# Side-chain preferences of a minibinder against a DUF1569 protein

The target is a DUF1569 domain-containing protein from Flavobacteriaceae.

Target sequence: MKKELLLIQKHLGDIDKVNLKISKANVGWHLDHTLKVINSVSDFLIKSEPKEYKKTFHLLRSITFAVGAFPRGKAKAPKKVLPPKNILKEDIEHQLKLAYENIKLIKELEDHKNFMHPIFKQLNKQQTFKFLKIHTNHHLKIVKSILK

Starting design, a helical minibinder of 82 residues: MLSPKGRRKRLFLKLWRKLFEAELKKAFKKFKKAMKEYAKENGIDISGFDFDEDFDYGPFYYYYLQEYFPGFDFGKYIFLLV

Predicted structure:
């Protein structure tokens, strides 16, 4: 995850850049969203009870994690495009600092710390870290496409 | 020309994409239903929102909706945003 966080930091100068052929959201939105997911999921994992983890088989989870990426789809755009929120560089920098701290913390957690994903269902620590890596790289690919 | 193994891989990835998109759509449907139920229980006027037709609550709307439904558990659904 350190490589991904360094790429987020590298794009801090590109917050306002947009390419409507690629995404309805600007670079700043993708960075802010990615960091919010990292920090929110880390908080769920830290607060989780290991005893509540039940190992299950989930076909879509298994396939998606083996592929190592989310499928690339056309984003459905609503009829009205909401204006980007006023995302400040300072807000992204704060979240990035927190994300570095959280990634360190979650690496040291018990193996059966867990996170309930609405699609992939209950993930253990290792699966949660894999999800975060897939999700972060998904949005970084979109950012790179915006900036071409 | 793709080999037989190459054709099977392409078909597999197509099926995987369809399965992923179907599960994502179901999850967003549950999200929209939960928001409607929350709004009804709390007397929130949602007549200005189009939950039922081509409107998609994808990544672009999630954060704006938080201001209109402050007691709703958006944290449970933030992870649908791909």
């Amino acid at each position: 995850m350190k490589k991904e966080l360094l790429l987020i930091q590298k794009h801090l100068g590109d917050i306002d850049k947009v390419n409507l052929k690629i995404s309805k959201a600007n670079v700043g939105w993708h960075l802010d969203h990615t960091l919010k997911v990292i920090n929110s999921v880390s908080d769920f994992l830290i607060k989780s009870e290991p005893k509540e983890y039940k190992k299950t088989f989930h076909l879509l989870r298994s396939i998606t994690f083996a592929v190592g990426a989310f499928p690339r789809g056309k984003a459905k755009a609503p009829k009205k495009v909401l204006p980007p929120k006023n995302i400040l560089k300072e807000d992204i920098e704060h979240q990035l600092k927190l994300a570095y701290e959280n990634i360190k913390l979650i690496k040291e957690l018990e193996d059966h710390k867990n996170f309930m994903h609405p699609i992939f269902k209950q993930l253990n620590k290792q699966q949660t870290f894999k999800f975060l890596k897939i999700h972060t790289n998904h949005h970084l690919k979109i950012v790179k496409s915006i900036l071409k | 020309m793709l080999s037989p193994k190459g054709r099977r891989k392409r078909l597999f990835l197509k099926l995987w994409r369809k399965l992923f998109e179907a599960e994502l759509k179901k999850a967003f449907k549950k999200f929209k239903k939960a928001m409607k139920e929350y709004a009804k229980e709390n007397g929130i006027d949602i007549s200005g929102f189009d939950f039922d037709e081509d409107f998609d609550y994808g990544p672009f709307y999630y954060y704006y909706l938080q201001e209109y439904f402050p007691g709703f558990d958006f944290g449970k659904y933030i992870f649908l945003l791909v």

The site on the target combines helical residues, including W29, H33, S40, F44, L60, I63, T64 and H135, with loops around P71, L82 and P118. Below, target residues are marked as such, and all others belong to the binder. Every structure is modelled, and every statement about binding is a prediction rather than a measurement.

Each trial applies swaps to the running best, initially the starting design. They are carried forward only if the variant ranks better.

## The loop and helix 3

Trial 1 makes the loop swaps F55R and D56E, and computed binding stays about level. Position 55 has no stable partner in either form, and the acid at 56 only grazes the target.

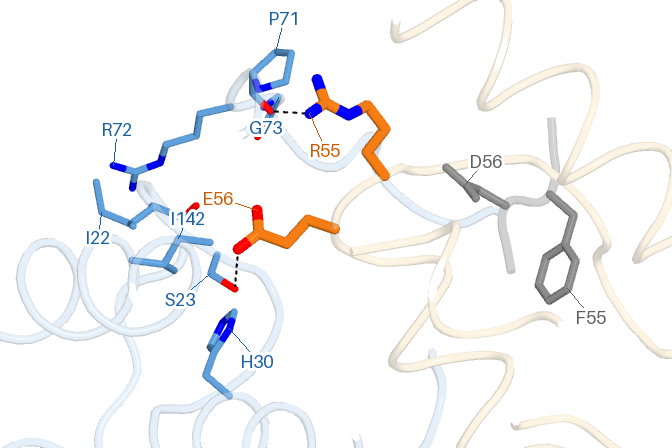
F55R and D56E near target P71, R72 and G73, with the old binder overlaid on the new pose, old side chains gray, new ones orange and target residues blue. Dashes in these pictures mark polar contacts in a single prediction; the description keeps to bonds found in a majority of the models.

Trial 2 introduces G75M and L80P in helix 3 and ranks better, becoming the running best. Methionine reaches target S40, where glycine offers no side chain. Proline keeps leucine's contact with target P118 and exchanges target I119 for F131. Meanwhile, E23 and A27 meet target I119, and F79 leaves target V41, F44 and F115. The rearranged packing may fit better, though neither swap can be credited alone.

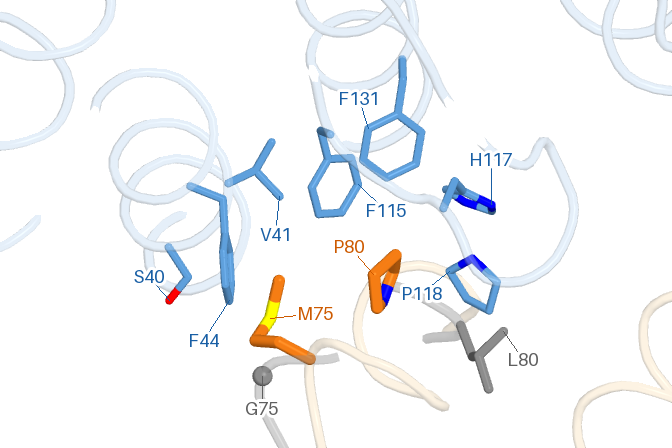
G75M and L80P beside target S40, P118 and F131, with the old binder overlaid on the new pose.

## Helix 1 and accompanying positions

Trial 3 combines W16G and F20N in helix 1 with G48M in the loop, and is far less likely to bind, by the model. In the running best, W16 and F20 cover a largely hydrophobic patch including target L60, I63, F70 and P71. The variant cannot be placed reliably, plausibly because glycine and asparagine leave that patch uncovered.

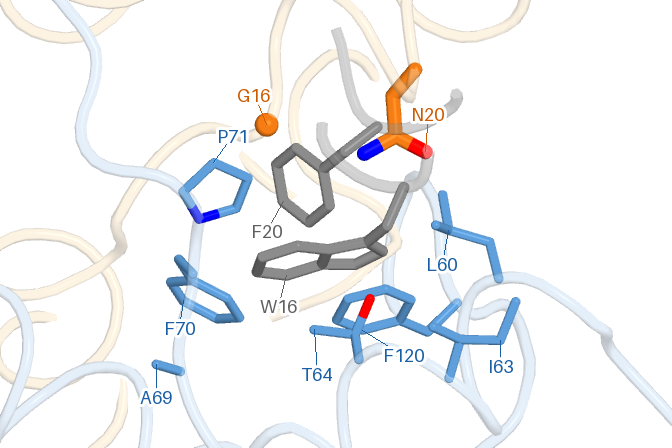
W16G and F20N overlaid on the earlier pose, near target L60, I63 and F70.

Trial 4, with F20W, F55M and Y63D, ranks about the same. Tryptophan retains most of phenylalanine's partners, trading target T64 for I119, so a larger ring seems to fit. M55 only brushes the target, while position 63 in helix 2 shifts from target W29 to K85.

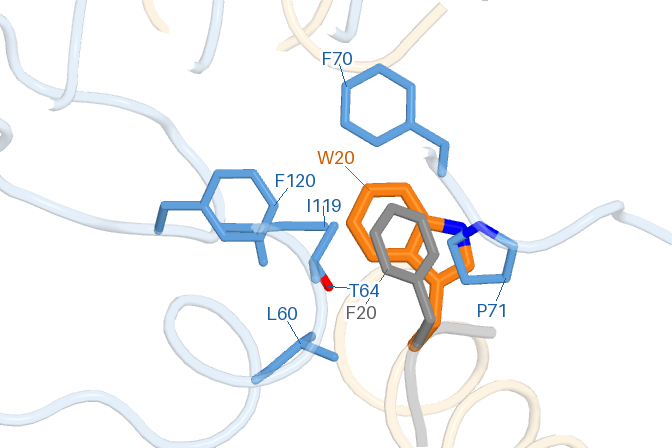
F20W among target L60, F70, I119 and F120.

In trial 5, F20S joins the helix 2 swaps Y61F and Y64F, and computed binding drops sharply. No dependable pose emerges. Both tyrosines, previously against target L82, lose only a hydroxyl, whereas position 20 loses its whole ring, making serine the likelier cause.

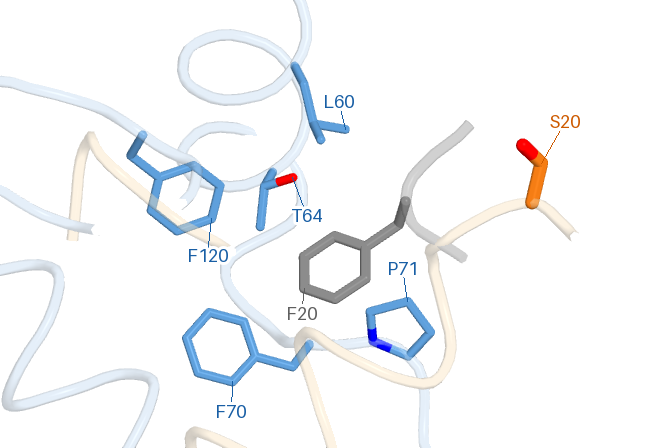
F20S overlaid on the earlier pose, near target L60, F70 and F120.

Trial 6 pairs F20Y with P80F and is predicted to be harmless. Tyrosine still lies against target L60, F70, P71 and F120, again suggesting that various aromatics suit position 20. In helix 3, F80 keeps target P118 and replaces proline's contact with target F131 by packing against target V41, F44 and F115.

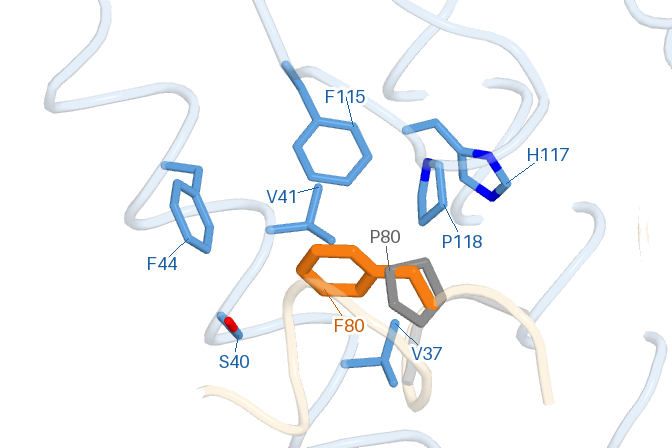
P80F beside target V41, F44, F115 and P118.

Trial 7 makes W16M and R17D in helix 1 and ranks far worse. Methionine retains target I63, V67 and P71 but loses target A69, F70 and the hydrogen bond to target T64. Aspartate cannot donate arginine's hydrogen bond to the backbone of target R72. Either loss could account for the fall.

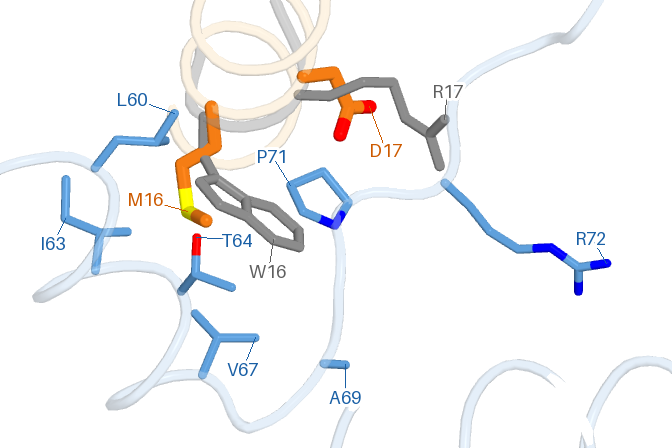
W16M and R17D facing target I63, T64, P71 and R72.

Trial 8 brings together R17L, E23W and the loop swap G58A, and is predicted to be very harmful. The variant has no trustworthy pose. Leucine cannot reproduce the bond to target R72, tryptophan may crowd target L60 and I119 where E23 rests, and alanine may restrict the loop, but these possibilities cannot be separated.

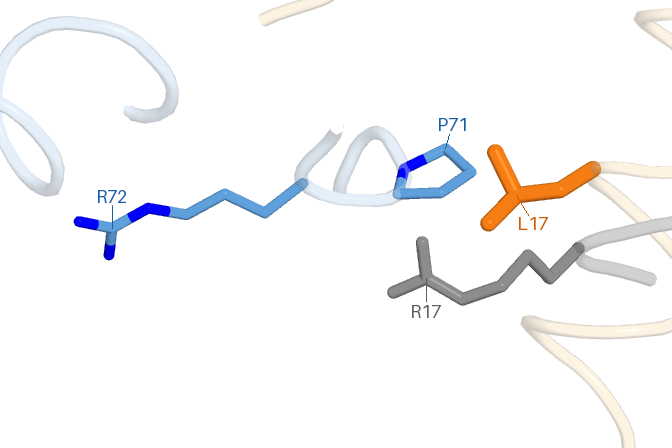
R17L overlaid on the earlier pose, beside target P71 and R72.

## Helix 2, the C-terminus and the wider interface

With P59I and Y63I in helix 2 and K76F in helix 3, trial 9 sees computed binding go down. Position 59 keeps its contact with target W29, but position 63 loses it, and position 76 stays peripheral. Trial 4 tolerates the same loss at 63, so the contacts offer no clear explanation.

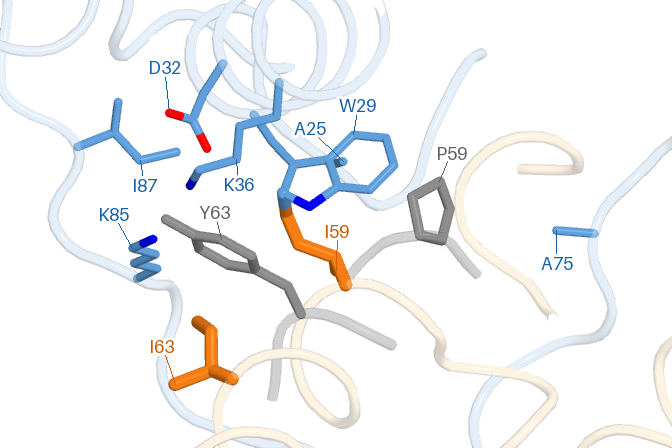
P59I and Y63I near target W29 and K85.

Trial 10, comprising A27G, E53L and P80A, ranks worse. Glycine in helix 1 gives up target I119, and A80 loses target P118 and F131, although its backbone bonds to target H117. Loop position 53 has no lasting contact either way. Reduced hydrophobic packing is a reasonable explanation.

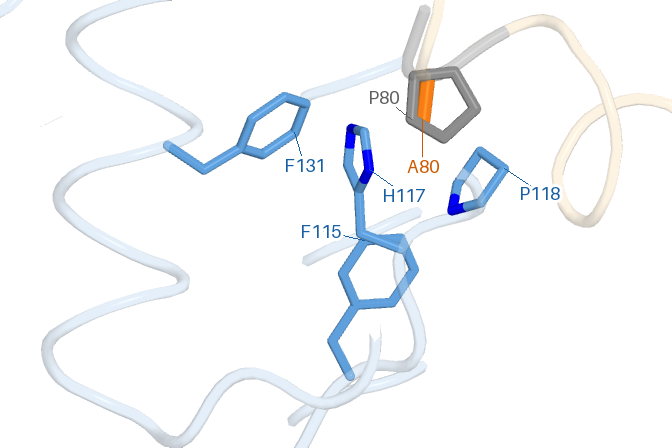
P80A beside target H117, P118 and F131.

Trial 11 makes Y63N, K76G and the C-terminal swap V82A, and is less likely to bind, by the model. N63 still meets target W29, and A82 retains the backbone hydrogen bonds to target H33, H135 and H139. The contacts leave the decline unexplained, though glycine might destabilize helix 3.

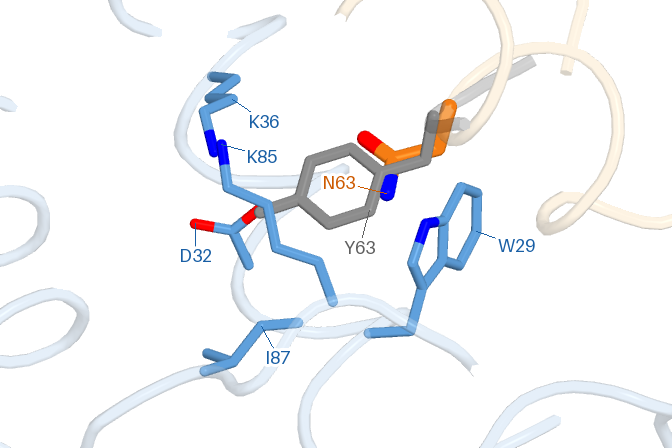
Y63N near target W29, D32 and K36.

In trial 12, W16A, D54N and Y64E are together predicted to be harmful. Alanine hardly reaches the patch that tryptophan covers, and neutral N54 forfeits the loop's salt bridge with target K76. These losses apparently outweigh the new contacts of E64 with target P84 and K85.

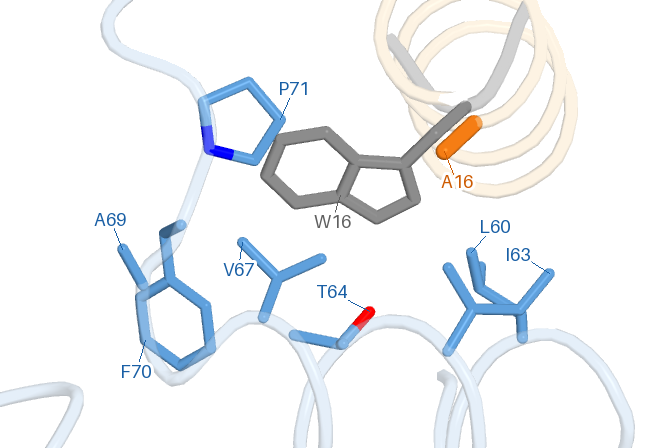
W16A facing target I63, T64, V67 and P71.

Trial 13 introduces G48W and M75W, leaving computed binding essentially unchanged. Position 48 bonds to target K80 through its backbone, which tryptophan can also do. W75 extends beyond target S40 to target K36, V37 and F44, yet the broader contact brings no evident net gain.

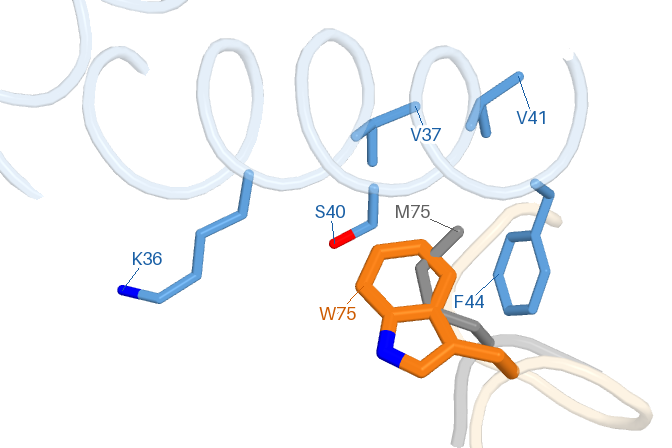
M75W beside target K36, V37, S40 and F44.

Trial 14 places aromatics in the loops through D50Y, D56F and V82Y, and ranks worse. Y50 gains target K80, while F56 finds no stable partner. Y82 loses the backbone bonds to target H33, H135 and H139, suggesting that its bulk displaces the chain end.

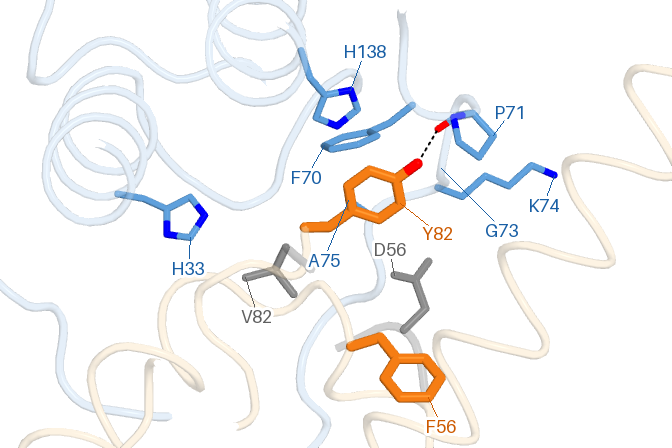
V82Y and D56F with target H33, F70, K74 and H138.

Trial 15 combines D56V, Y63D and M75D, and computed binding falls. V56 remains marginal, D63 forms a salt bridge with target K85 but approaches the like-charged target D32, and D75 hydrogen-bonds to target S40. Since trial 4 tolerates Y63D, placing a charge at 75 against the hydrophobic target F44 is the more plausible cost.

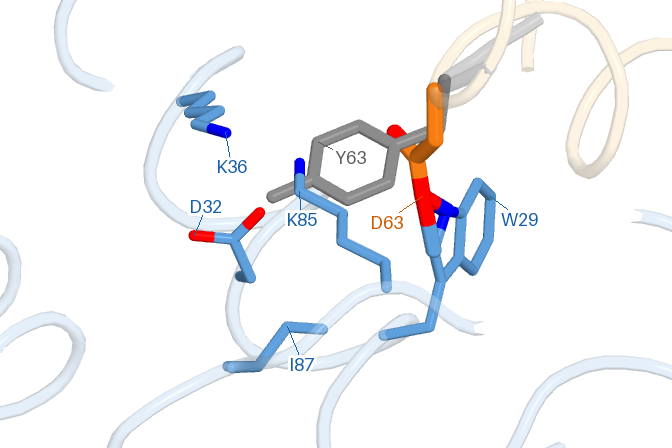
Y63D among target W29, D32 and K85.

Trial 16, with F60G in helix 2 and F79D in helix 3, is predicted to be harmless. Position 60 stops packing against target L82 and P84, and position 79 now only skims target H33. Both rings appear dispensable despite lying at the interface.

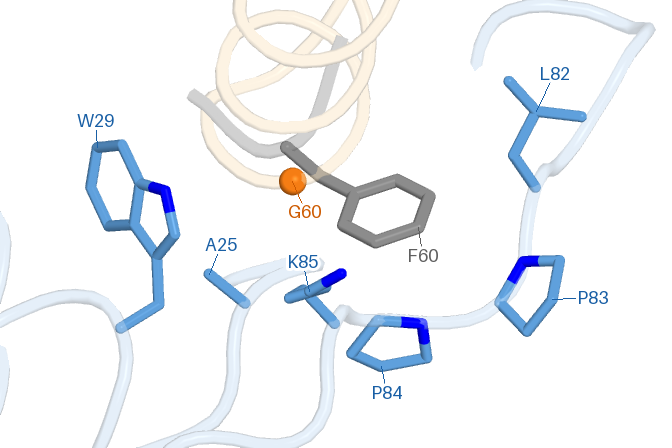
F60G near target A25, L82 and P84.

Trial 17 makes G48I and Y63Q and ranks about level with the running best. The backbone bond from 48 to target K80 persists. Glutamine keeps target W29 and adds a hydrogen bond to the backbone of target K85, so position 63 seems not to need a ring.

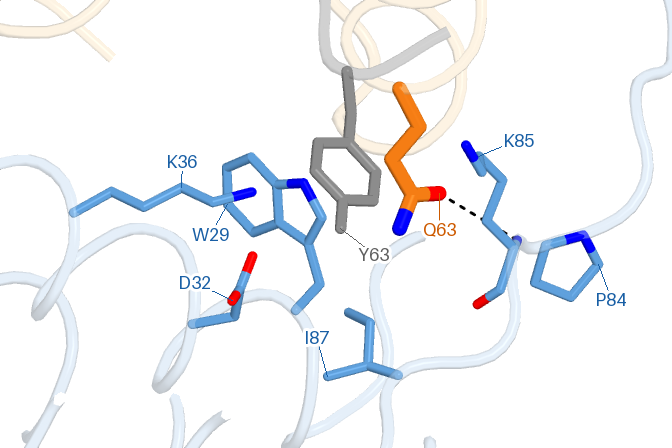
Y63Q beside target W29 and K85.

## Helices 1 and 2

Trial 18 combines W16Y, F20W and F60G, and computed binding goes up, making this the running best. Y16 gives up packing against target F70 but preserves the hydrogen bond to target T64 and adds one to the backbone of target A69. W20 keeps phenylalanine's partners, reaches target I119 and also bonds to target T64. Nearby, F12 gains target V67, while G60 makes little contact. F20W and F60G each appear in earlier neutral trials, which hints at Y16 or its pairing with W20, although no variant isolates the cause.

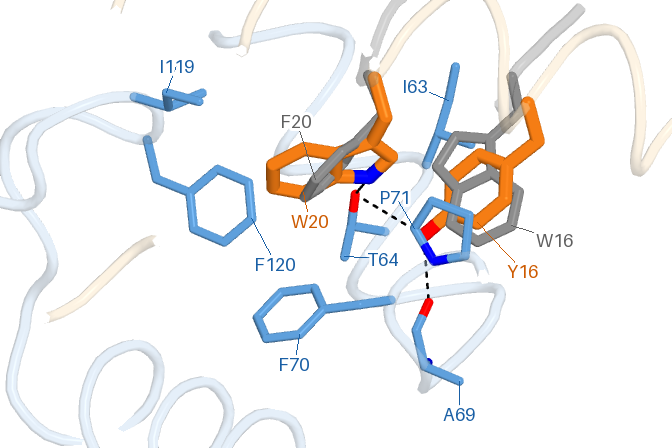
W16Y and F20W against target T64, A69, F70 and I119.

## The whole interface

The overall best design comes from trial 18. It carries W16Y, F20W, F60G, G75M and L80P, and by the model is far more likely to bind than the starting design.

Final sequence: MLSPKGRRKRLFLKLYRKLWEAELKKAFKKFKKAMKEYAKENGIDISGFDFDEDFDYGPGYYYYLQEYFPGFDFMKYIFPLV

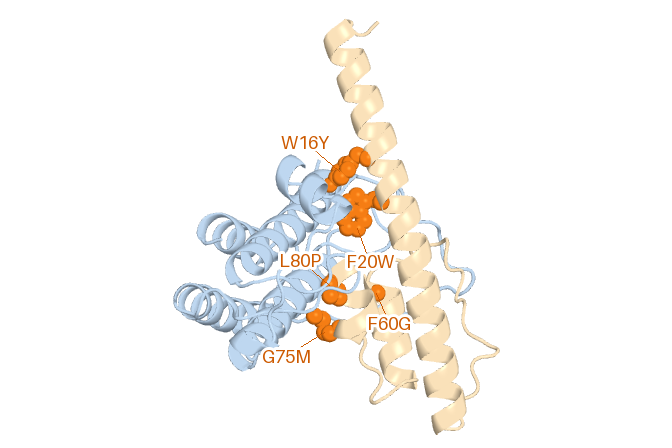
The final complex, with the target pale blue, the binder pale orange and side chains that differ from the start as orange spheres.

Because swaps always come in groups, preferences at single positions are inferences. The predictions chiefly favor aromatics at binder positions 16 and 20, covering the target's hydrophobic patch from L60 to P71. Tyrosine at 16 with tryptophan at 20 is the best pairing seen, combining ring packing with hydrogen bonds to target T64. Arginine at 17 and alanine at 27 appear worth keeping.

Toward the C-terminus, the predictions favor methionine or tryptophan at 75, proline or phenylalanine at 80 against target P118, and valine at 82 with its backbone bonded to the target's histidines. Positions 48, 55, 60 and 79 tolerate substantial changes, and 63 accepts some polar replacements.

The predictions disfavor variants with a non-aromatic residue at 16 or 20, aspartate or leucine at 17, an acid at 75, trimmed side chains at 27 and 80, or a bulky ring at 82.